Redesigning an antibody against a ribonuclease P protein

The target is the ribonuclease P protein component from Candidatus Moranbacteria: MLTARFRLKNKKNFSKAFRQGKTVSNEALIMKYDEAGAGELKIGFSVGLKYSKKSSERNRVKRWMREAVRPLLGKIKRGYQIIFLVNSKFPYKQMSYSLIKEKLEDLLTRAKLLK

The starting antibody Fv, with its heavy and light chains each numbered sequentially: VH: DVQLQESGPSLVKPSQTLSLTCSVTGDSITNHLWSWIRKFPGNRLEYMGYVGEAEYHLYNPSLKSRISITRDTSKNQYYLDLNSVTTEDTATYYCANSAGRYWGQGTLVTVSA VL: DIVLTQSPATLSVTPGNSVSLSCRASQSIQISLHWYQQKSHESPRLLIKYVDILESGIPSRFSGSGSGTDFTLSINSVETEDFGMYFCQQRLKFPYTFGGGTKLEIK

Co-folded model of the target and the binder:
Amino acid sequence: MLTARFRLKNKKNFSKAFRQGKTVSNEALIMKYDEAGAGELKIGFSVGLKYSKKSSERNRVKRWMREAVRPLLGKIKRGYQIIFLVNSKFPYKQMSYSLIKEKLEDLLTRAKLLK
Amino acid sequence: DVQLQESGPSLVKPSQTLSLTCSVTGDSITNHLWSWIRKFPGNRLEYMGYVGEAEYHLYNPSLKSRISITRDTSKNQYYLDLNSVTTEDTATYYCANSAGRYWGQGTLVTVSA
Amino acid sequence: DIVLTQSPATLSVTPGNSVSLSCRASQSIQISLHWYQQKSHESPRLLIKYVDILESGIPSRFSGSGSGTDFTLSINSVETEDFGMYFCQQRLKFPYTFGGGTKLEIK
Repeated sequence: MLTARFRLKNKKNFSKAFRQGKTVSNEALIMKYDEAGAGELKIGFSVGLKYSKKSSERNRVKRWMREAVRPLLGKIKRGYQIIFLVNSKFPYKQMSYSLIKEKLEDLLTRAKLLK
Repeated sequence: DVQLQESGPSLVKPSQTLSLTCSVTGDSITNHLWSWIRKFPGNRLEYMGYVGEAEYHLYNPSLKSRISITRDTSKNQYYLDLNSVTTEDTATYYCANSAGRYWGQGTLVTVSA
Repeated sequence: DIVLTQSPATLSVTPGNSVSLSCRASQSIQISLHWYQQKSHESPRLLIKYVDILESGIPSRFSGSGSGTDFTLSINSVETEDFGMYFCQQRLKFPYTFGGGTKLEIK
């Protein structure tokens, strides 16, 4: 099982995901997703400058999202490309691994992306 | 096996602070978000709020100036403080994890002169 | 706050028959609707999350349906142990409000 890292600047493999894909969100996170090639799974994480100007904060949140997804990789349906973003209204000081884990699982469940 | 147990007074006088403890066994409180929920006479349930790591907390706006939910990881406990209580705060108080899977047995608190 | 209205307030049923309990939201909550059971002198027990996902250990005679504003909990072939209160809860927007409950009693 392999997850390719995806950056917004280099999204050649995400055709129109931001315009034509589906979106589900909660108070902390946003997930955009669309169908991809059969059997493929591509997961990216994006934390923008609007959320925090400090690269250390952005990288910490990305790391927490990656760590929360890792134990779920075997359960996520194949044939999708998925991008997790932060909700810019949610304050960084209130972010934590346990919060991100719960809110990430919420999004995957509501989108029916878990096997 | 995760277990939750409420403890604290069963009777509190109006204008005082209601303080309750939830003791958690079978898991570390750092692994979940933890909530307080109360049930009024007449079967109305109210989600009071929850607490997570560090400074994270979220309180029902109806209670925001009166409520504090805190935790102590060294004791594996979390707490409810509700200030300036009135008889309308008489309820059974439950601790629960945020997702609603695990609940304590509940403790009835009566606010009366 | 999102208001959840449950109906009927009380539902009497003979064991073996099937019932449906209604929960209506004041605005769309998509599929963020959970169902709880509470028997006398017990804590609430999570039955179903996200409309139709049965919690571990809950009998398959329980099921849920709906989306948006109208939701249904169904109990196929009610058993005497199903007697008690049933609450819906929305979890789309904090505060996570509950419905007023439906009392299921054995006729």

All structures and outcomes here are computed predictions, not measurements.

Heavy Thr30, heavy Ser98 and light Ser32 graze target Ser98, Glu102 and Arg110, respectively. With heavy Thr30Leu, heavy Ser98Val and light Ser32Pro, would the binder hold on more firmly? Result: No, far less firmly, by prediction. No reliable complex emerges, and no single substitution can be blamed.

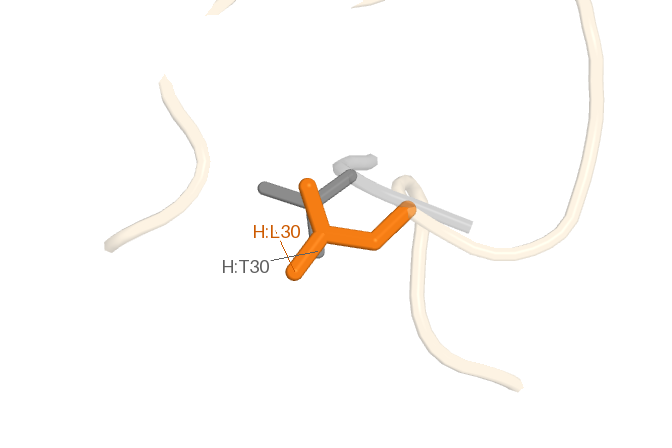
Heavy Thr30Leu, with no target residue near enough to draw; close-ups show old side chains in gray, new ones in orange and target residues in blue. Only one of the repeated predictions is pictured each time, with dashes for its possible hydrogen bonds; only those that persist from model to model count as bonds in the text.

Light Gln30 hydrogen-bonds to target Arg110, while light Ile53 brushes target Thr109. Is a design with heavy Ser98His, light Gln30Asp and light Ile53Thr a downgrade? Result: Yes, a large predicted downgrade. The binding arrangement is uncertain, so the cause stays hidden.

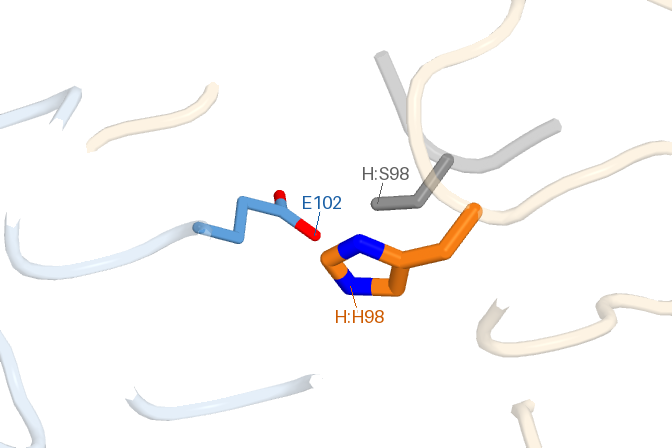
Heavy Ser98His beside target Glu102.

Heavy Glu53 rests against target Ser96 and hydrogen-bonds to it and to target Ser98. Does heavy Glu53Phe strengthen binding? Result: No, predicted binding gets much weaker, with no dependable placement. Phenylalanine cannot accept hydrogen bonds from the serine hydroxyls, which probably explains the loss.

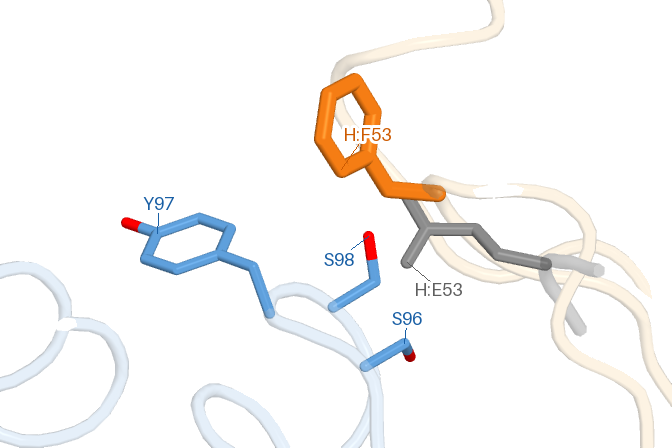
Heavy Glu53Phe with target Ser96, Tyr97 and Ser98.

Return to the serines that skim target Glu102 and Arg110. Would heavy Ser98Asn with light Ser32Asp give a firmer hold? Result: No, a far looser one is predicted. Aspartate near arginine sounds attractive, but no credible complex forms. Either site may lack room.

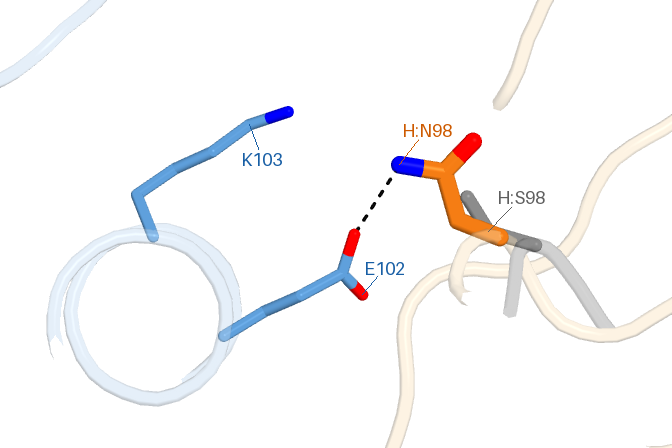
Heavy Ser98Asn near target Glu102 and Lys103.

Heavy Thr30 and heavy Ala99 make only glancing contact with target Ser98 and Glu102. Should heavy Thr30Ser with heavy Ala99Arg count as a downgrade? Result: No, a predicted upgrade, and both are carried forward. The serine remains marginal, while the arginine lies against target Glu102 and forms salt bridges with it and Glu105. Matching this acidic helix face plausibly helps, although the substitutions are not separated and some contacts elsewhere disappear.

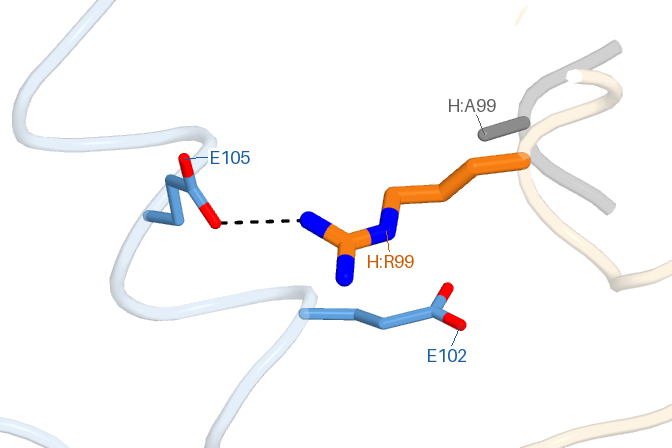
Heavy Ala99Arg with target Glu102 and Glu105.

Heavy Ser30 now grazes target Ser98; light Gln30 bonds to target Arg110, which light Ser32 skims. Do heavy Ser30Phe, light Gln30His and light Ser32Asn strengthen binding? Result: No, modelled binding is much weaker than for the best design so far. Neither new ring finds a lasting partner, and the asparagine hardly reaches the target. Losing the glutamine's hydrogen bond may contribute.

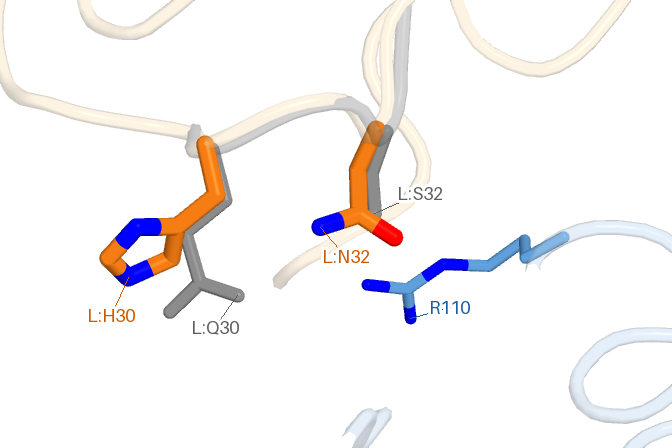
Light Ser32Asn and Gln30His near target Arg110, with the old binder laid onto the new pose.

Light Ile31 leans against target Arg110. With light Ile31Asn, would the binder hold more firmly? Result: No, probably less firmly, as modelled. Asparagine keeps only slight contact, perhaps surrendering packing without offering a complementary charge. A new salt bridge from heavy Arg99 to target Asp106 apparently does not compensate.

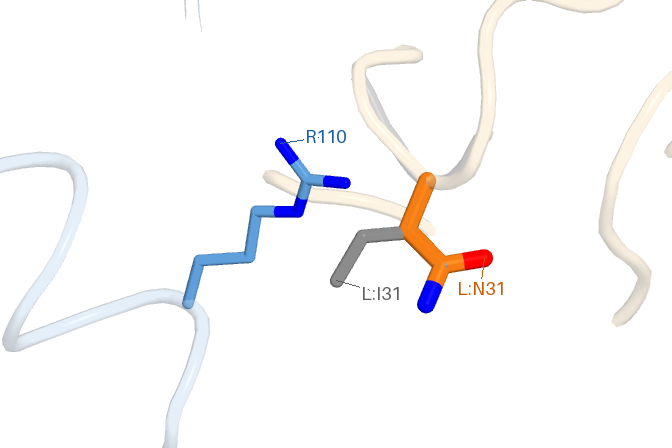
Light Ile31Asn beside target Arg110, with the old binder laid onto the new pose.

Heavy Leu33 nestles against target Ser98, Leu99 and Glu102, heavy Arg99 pairs with the two target glutamates, and light Ile31 still meets target Arg110. Is combining heavy Leu33Trp, heavy Arg99Tyr and light Ile31Glu a downgrade? Result: Yes, a large one in prediction, without a trustworthy complex. Two bulky rings may crowd the helix, but their effects cannot be separated from the glutamate's.

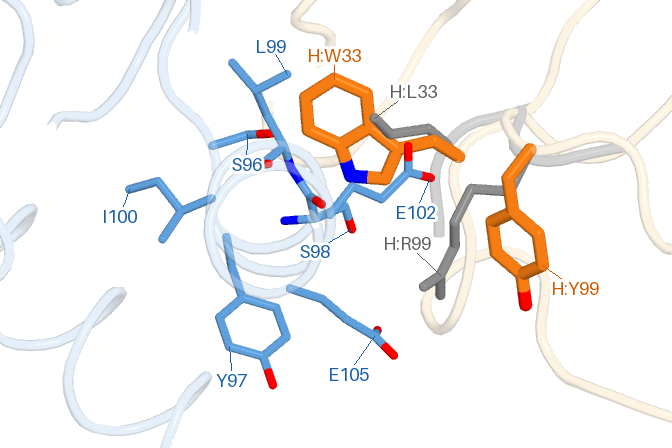
Heavy Leu33Trp and Arg99Tyr by target Ser98, Leu99, Glu102 and Glu105, with the variant laid onto the earlier pose.

Light Tyr50 hydrogen-bonds to target Asp106 and covers Asp106, Thr109 and Arg110. Does light Tyr50Lys strengthen binding? Result: No, computed binding weakens greatly, and the placement becomes uncertain. Lysine could pair with the aspartate, but it likely forfeits the ring's broad packing and puts a positive charge beside target Arg110.

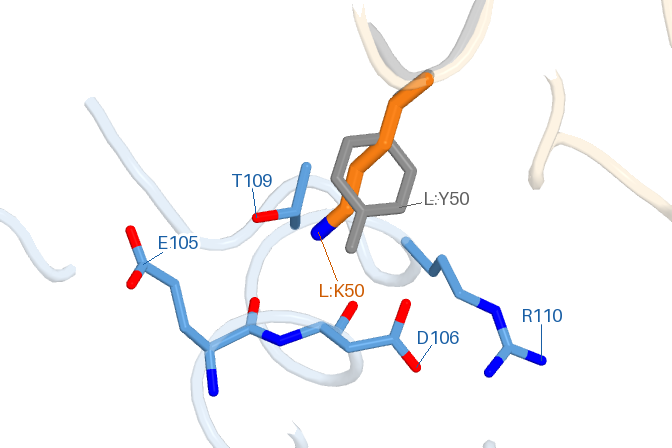
Light Tyr50Lys near target Glu105, Asp106, Thr109 and Arg110, with the variant laid onto the earlier pose.

Light Ser32 sits just within reach of target Arg110. Would light Ser32Lys tighten the hold? Result: No, the predicted hold is far weaker, with no settled arrangement. The longer side chain may not fit, and charge repulsion could add to the cost.

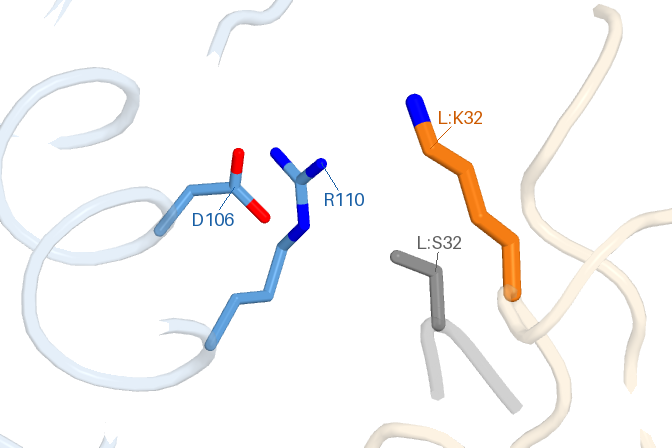
Light Ser32Lys near target Asp106 and Arg110.

Heavy Leu33 and light Tyr50 both lie against the target helix, where light Tyr96 hydrogen-bonds to target Lys103. Are heavy Leu33Trp, light Tyr50Phe and light Tyr96Val together a downgrade? Result: Yes, a large predicted downgrade, again lacking a reliable complex. Two hydrogen-bonding hydroxyls vanish as bulk is added, and any of these changes could matter.

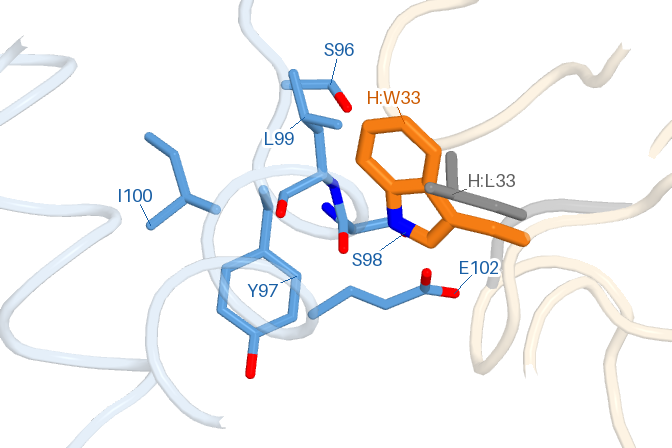
Heavy Leu33Trp by target Ser98, Leu99 and Glu102, with the variant laid onto the earlier pose.

Heavy Gly52 has no consistent partner, heavy Tyr56 rests on target Gln94, and light Leu92 brushes target Glu27 and Arg110. Do heavy Gly52His, heavy Tyr56Lys and light Leu92Gln strengthen binding? Result: Yes, predicted binding strengthens, and all three are kept. The histidine hydrogen-bonds to target Ser96 and the Gln94 backbone while touching Leu99. The lysine runs along target Lys93, Gln94 and Met95, bonding to the Met95 backbone. The glutamine bonds to target Arg110 and the Ser25 backbone. Exposed backbone groups seem to reward polar partners, though the credit is shared.

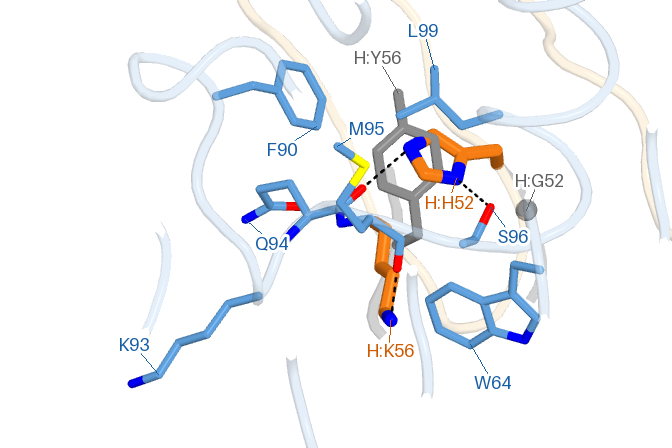
Heavy Tyr56Lys and Gly52His with target Lys93, Gln94, Met95, Ser96 and Leu99.

Heavy Arg99 still bridges target Glu102 and Glu105. With heavy Arg99Thr, would the binder hold more firmly? Result: No, about as firmly as before, by prediction, and arginine stays. Threonine merely grazes target Glu102, so the salt bridges appear dispensable here. Their attraction may be offset by the cost of shedding water.

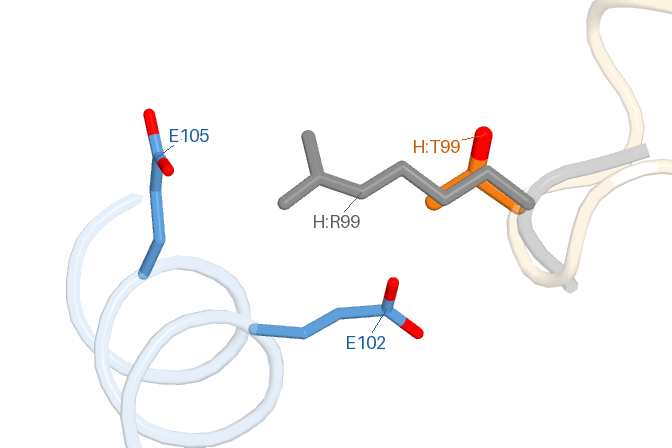
Heavy Arg99Thr with target Glu102 and Glu105.

Heavy Leu58 contacts target Glu27 and Phe90, and light Gln92 bonds to target Ser25 and Arg110. Is heavy Leu58Tyr with light Gln92Leu a downgrade? Result: Yes, a predicted downgrade. The tyrosine meets target Phe90 and Gln94, while the leucine loses both hydrogen bonds, a plausible cause. Heavy Tyr50 and His52 also lose bonds, to target Glu27 and Gln94.

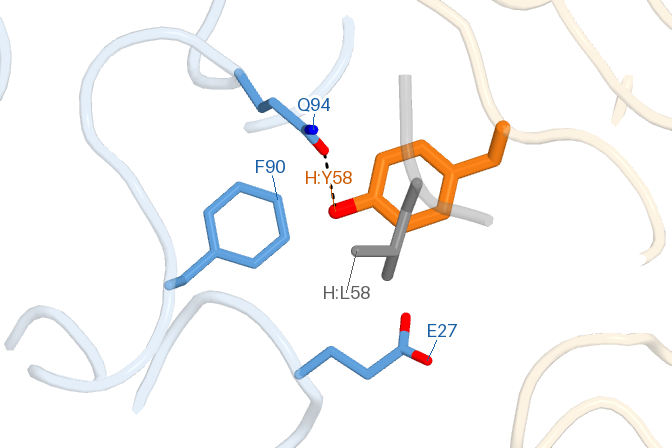
Heavy Leu58Tyr with target Glu27, Phe90 and Gln94.

Consider again light Ile31, lying against target Arg110. Does light Ile31Asp strengthen binding? Result: Yes, predicted binding strengthens, making this the best design so far. The aspartate itself hardly touches the arginine. Elsewhere, light Gln30 regains its bond to target Arg110, heavy Arg99 shifts a salt bridge from target Glu102 to Asp106, and light Tyr50 loses its bond to that aspartate. Since neutral asparagine probably hurt an earlier design, longer-range attraction to target Arg110 and Lys112 may be responsible.

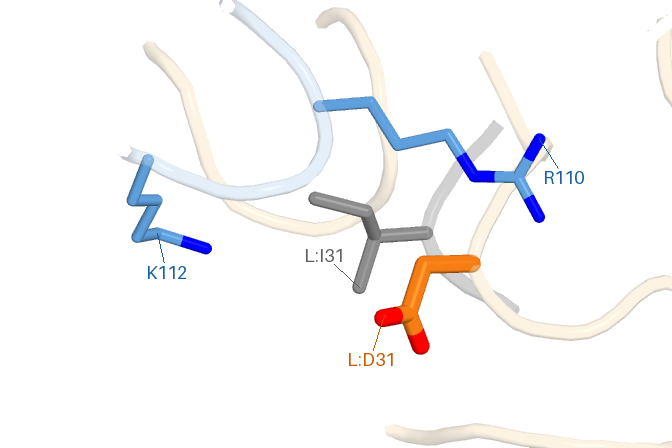
Light Ile31Asp near target Arg110 and Lys112.

Heavy Leu58 still touches target Glu27 and Phe90, and light Asp52 forms a salt bridge with target Lys112. Would heavy Leu58Gln with light Asp52Pro hold more firmly? Result: No, the modelled hold is about the same, and neither is kept. The glutamine retains contact with target Phe90, while the proline only skims Lys112. Light Tyr50 recovers its bond to target Asp106, possibly offsetting the lost bridge.

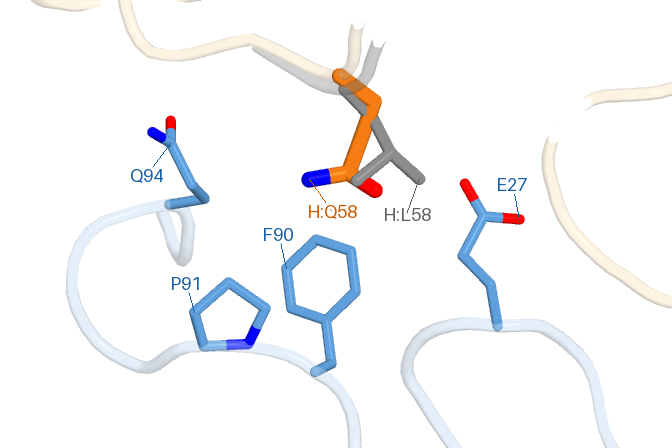
Heavy Leu58Gln with target Glu27, Phe90, Pro91 and Gln94.

Light Ser32 now hydrogen-bonds to target Arg110. Is light Ser32Tyr a downgrade? Result: Yes, a large predicted downgrade. The tyrosine presses against target Ser25, Asn26 and Arg110 and bonds to the Ser25 backbone, but light Gln30 and Gln92 lose their backbone bonds to target Thr23 and Ser25. The ring seems to displace its neighbours, so new contacts need not mean improvement.

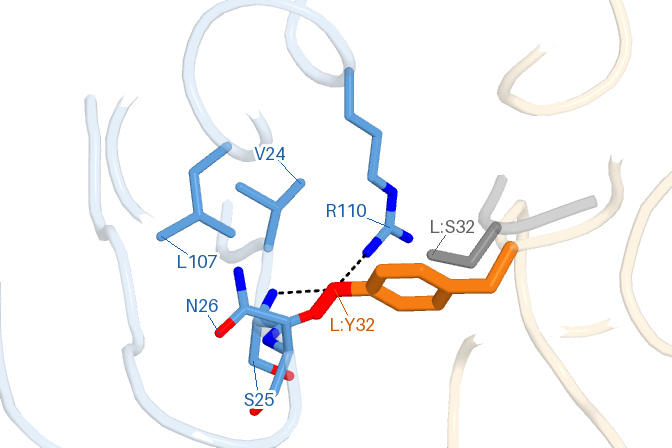
Light Ser32Tyr with target Val24, Ser25, Asn26 and Arg110.

Does heavy Leu58Tyr alone, replacing the leucine against target Glu27 and Phe90, strengthen binding? Result: No, predicted binding stays about the same, and leucine remains. Tyrosine keeps both contacts. This points to light Gln92Leu as the cause of the earlier pair's decline, although the background differs by one substitution.

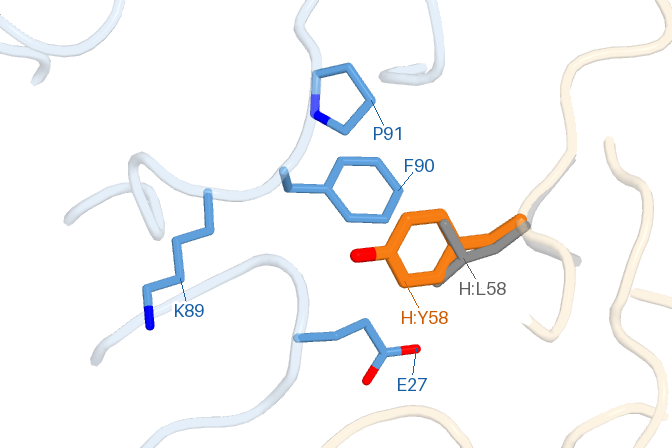
Heavy Leu58Tyr with target Glu27, Lys89, Phe90 and Pro91.

The best design overall carries heavy Thr30Ser, Gly52His, Tyr56Lys and Ala99Arg, with light Ile31Asp and Leu92Gln. It is predicted to bind far better than the starting antibody, with a confidently modelled interface.

Its sequence is: VH: DVQLQESGPSLVKPSQTLSLTCSVTGDSISNHLWSWIRKFPGNRLEYMGYVHEAEKHLYNPSLKSRISITRDTSKNQYYLDLNSVTTEDTATYYCANSRGRYWGQGTLVTVSA VL: DIVLTQSPATLSVTPGNSVSLSCRASQSIQDSLHWYQQKSHESPRLLIKYVDILESGIPSRFSGSGSGTDFTLSINSVETEDFGMYFCQQRQKFPYTFGGGTKLEIK

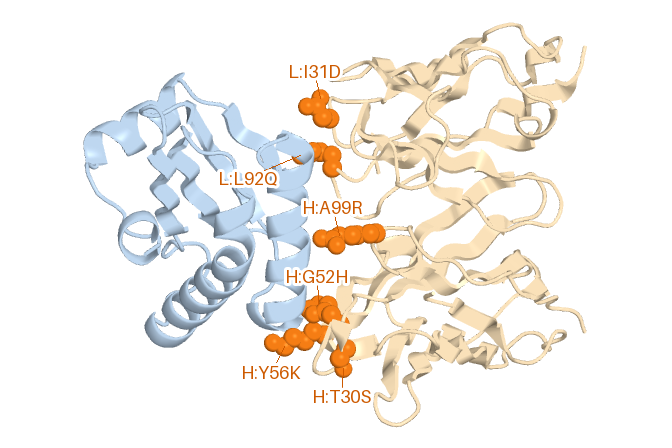
The final complex, with the target pale blue, the binder pale orange and side chains that differ from the start as orange spheres.

What does this target want? Along target Lys93 to Leu99, the predictions favor polar side chains that reach backbone groups and serine hydroxyls: heavy His52, Glu53 and Lys56, with heavy Leu33 packing alongside. Around target Arg110 and the Thr23 to Ser25 strand, they favor hydrogen bonding from light Gln30 and Gln92, a small serine at light 32, a nearby negative charge from light Asp31, and the ring of light Tyr50. Heavy Tyr50 and light Tyr96 supply hydrogen bonds to target Glu27, the latter also to Lys103.

Heavy 58 appears tolerant, and the salt bridges of heavy Arg99 and light Asp52 seem optional. The predictions argue against phenylalanine at heavy 53, lysine at light 50, and long or bulky side chains at light 32. Enlarging heavy Leu33 or Ser98 also calls for caution, though both were changed only in combinations.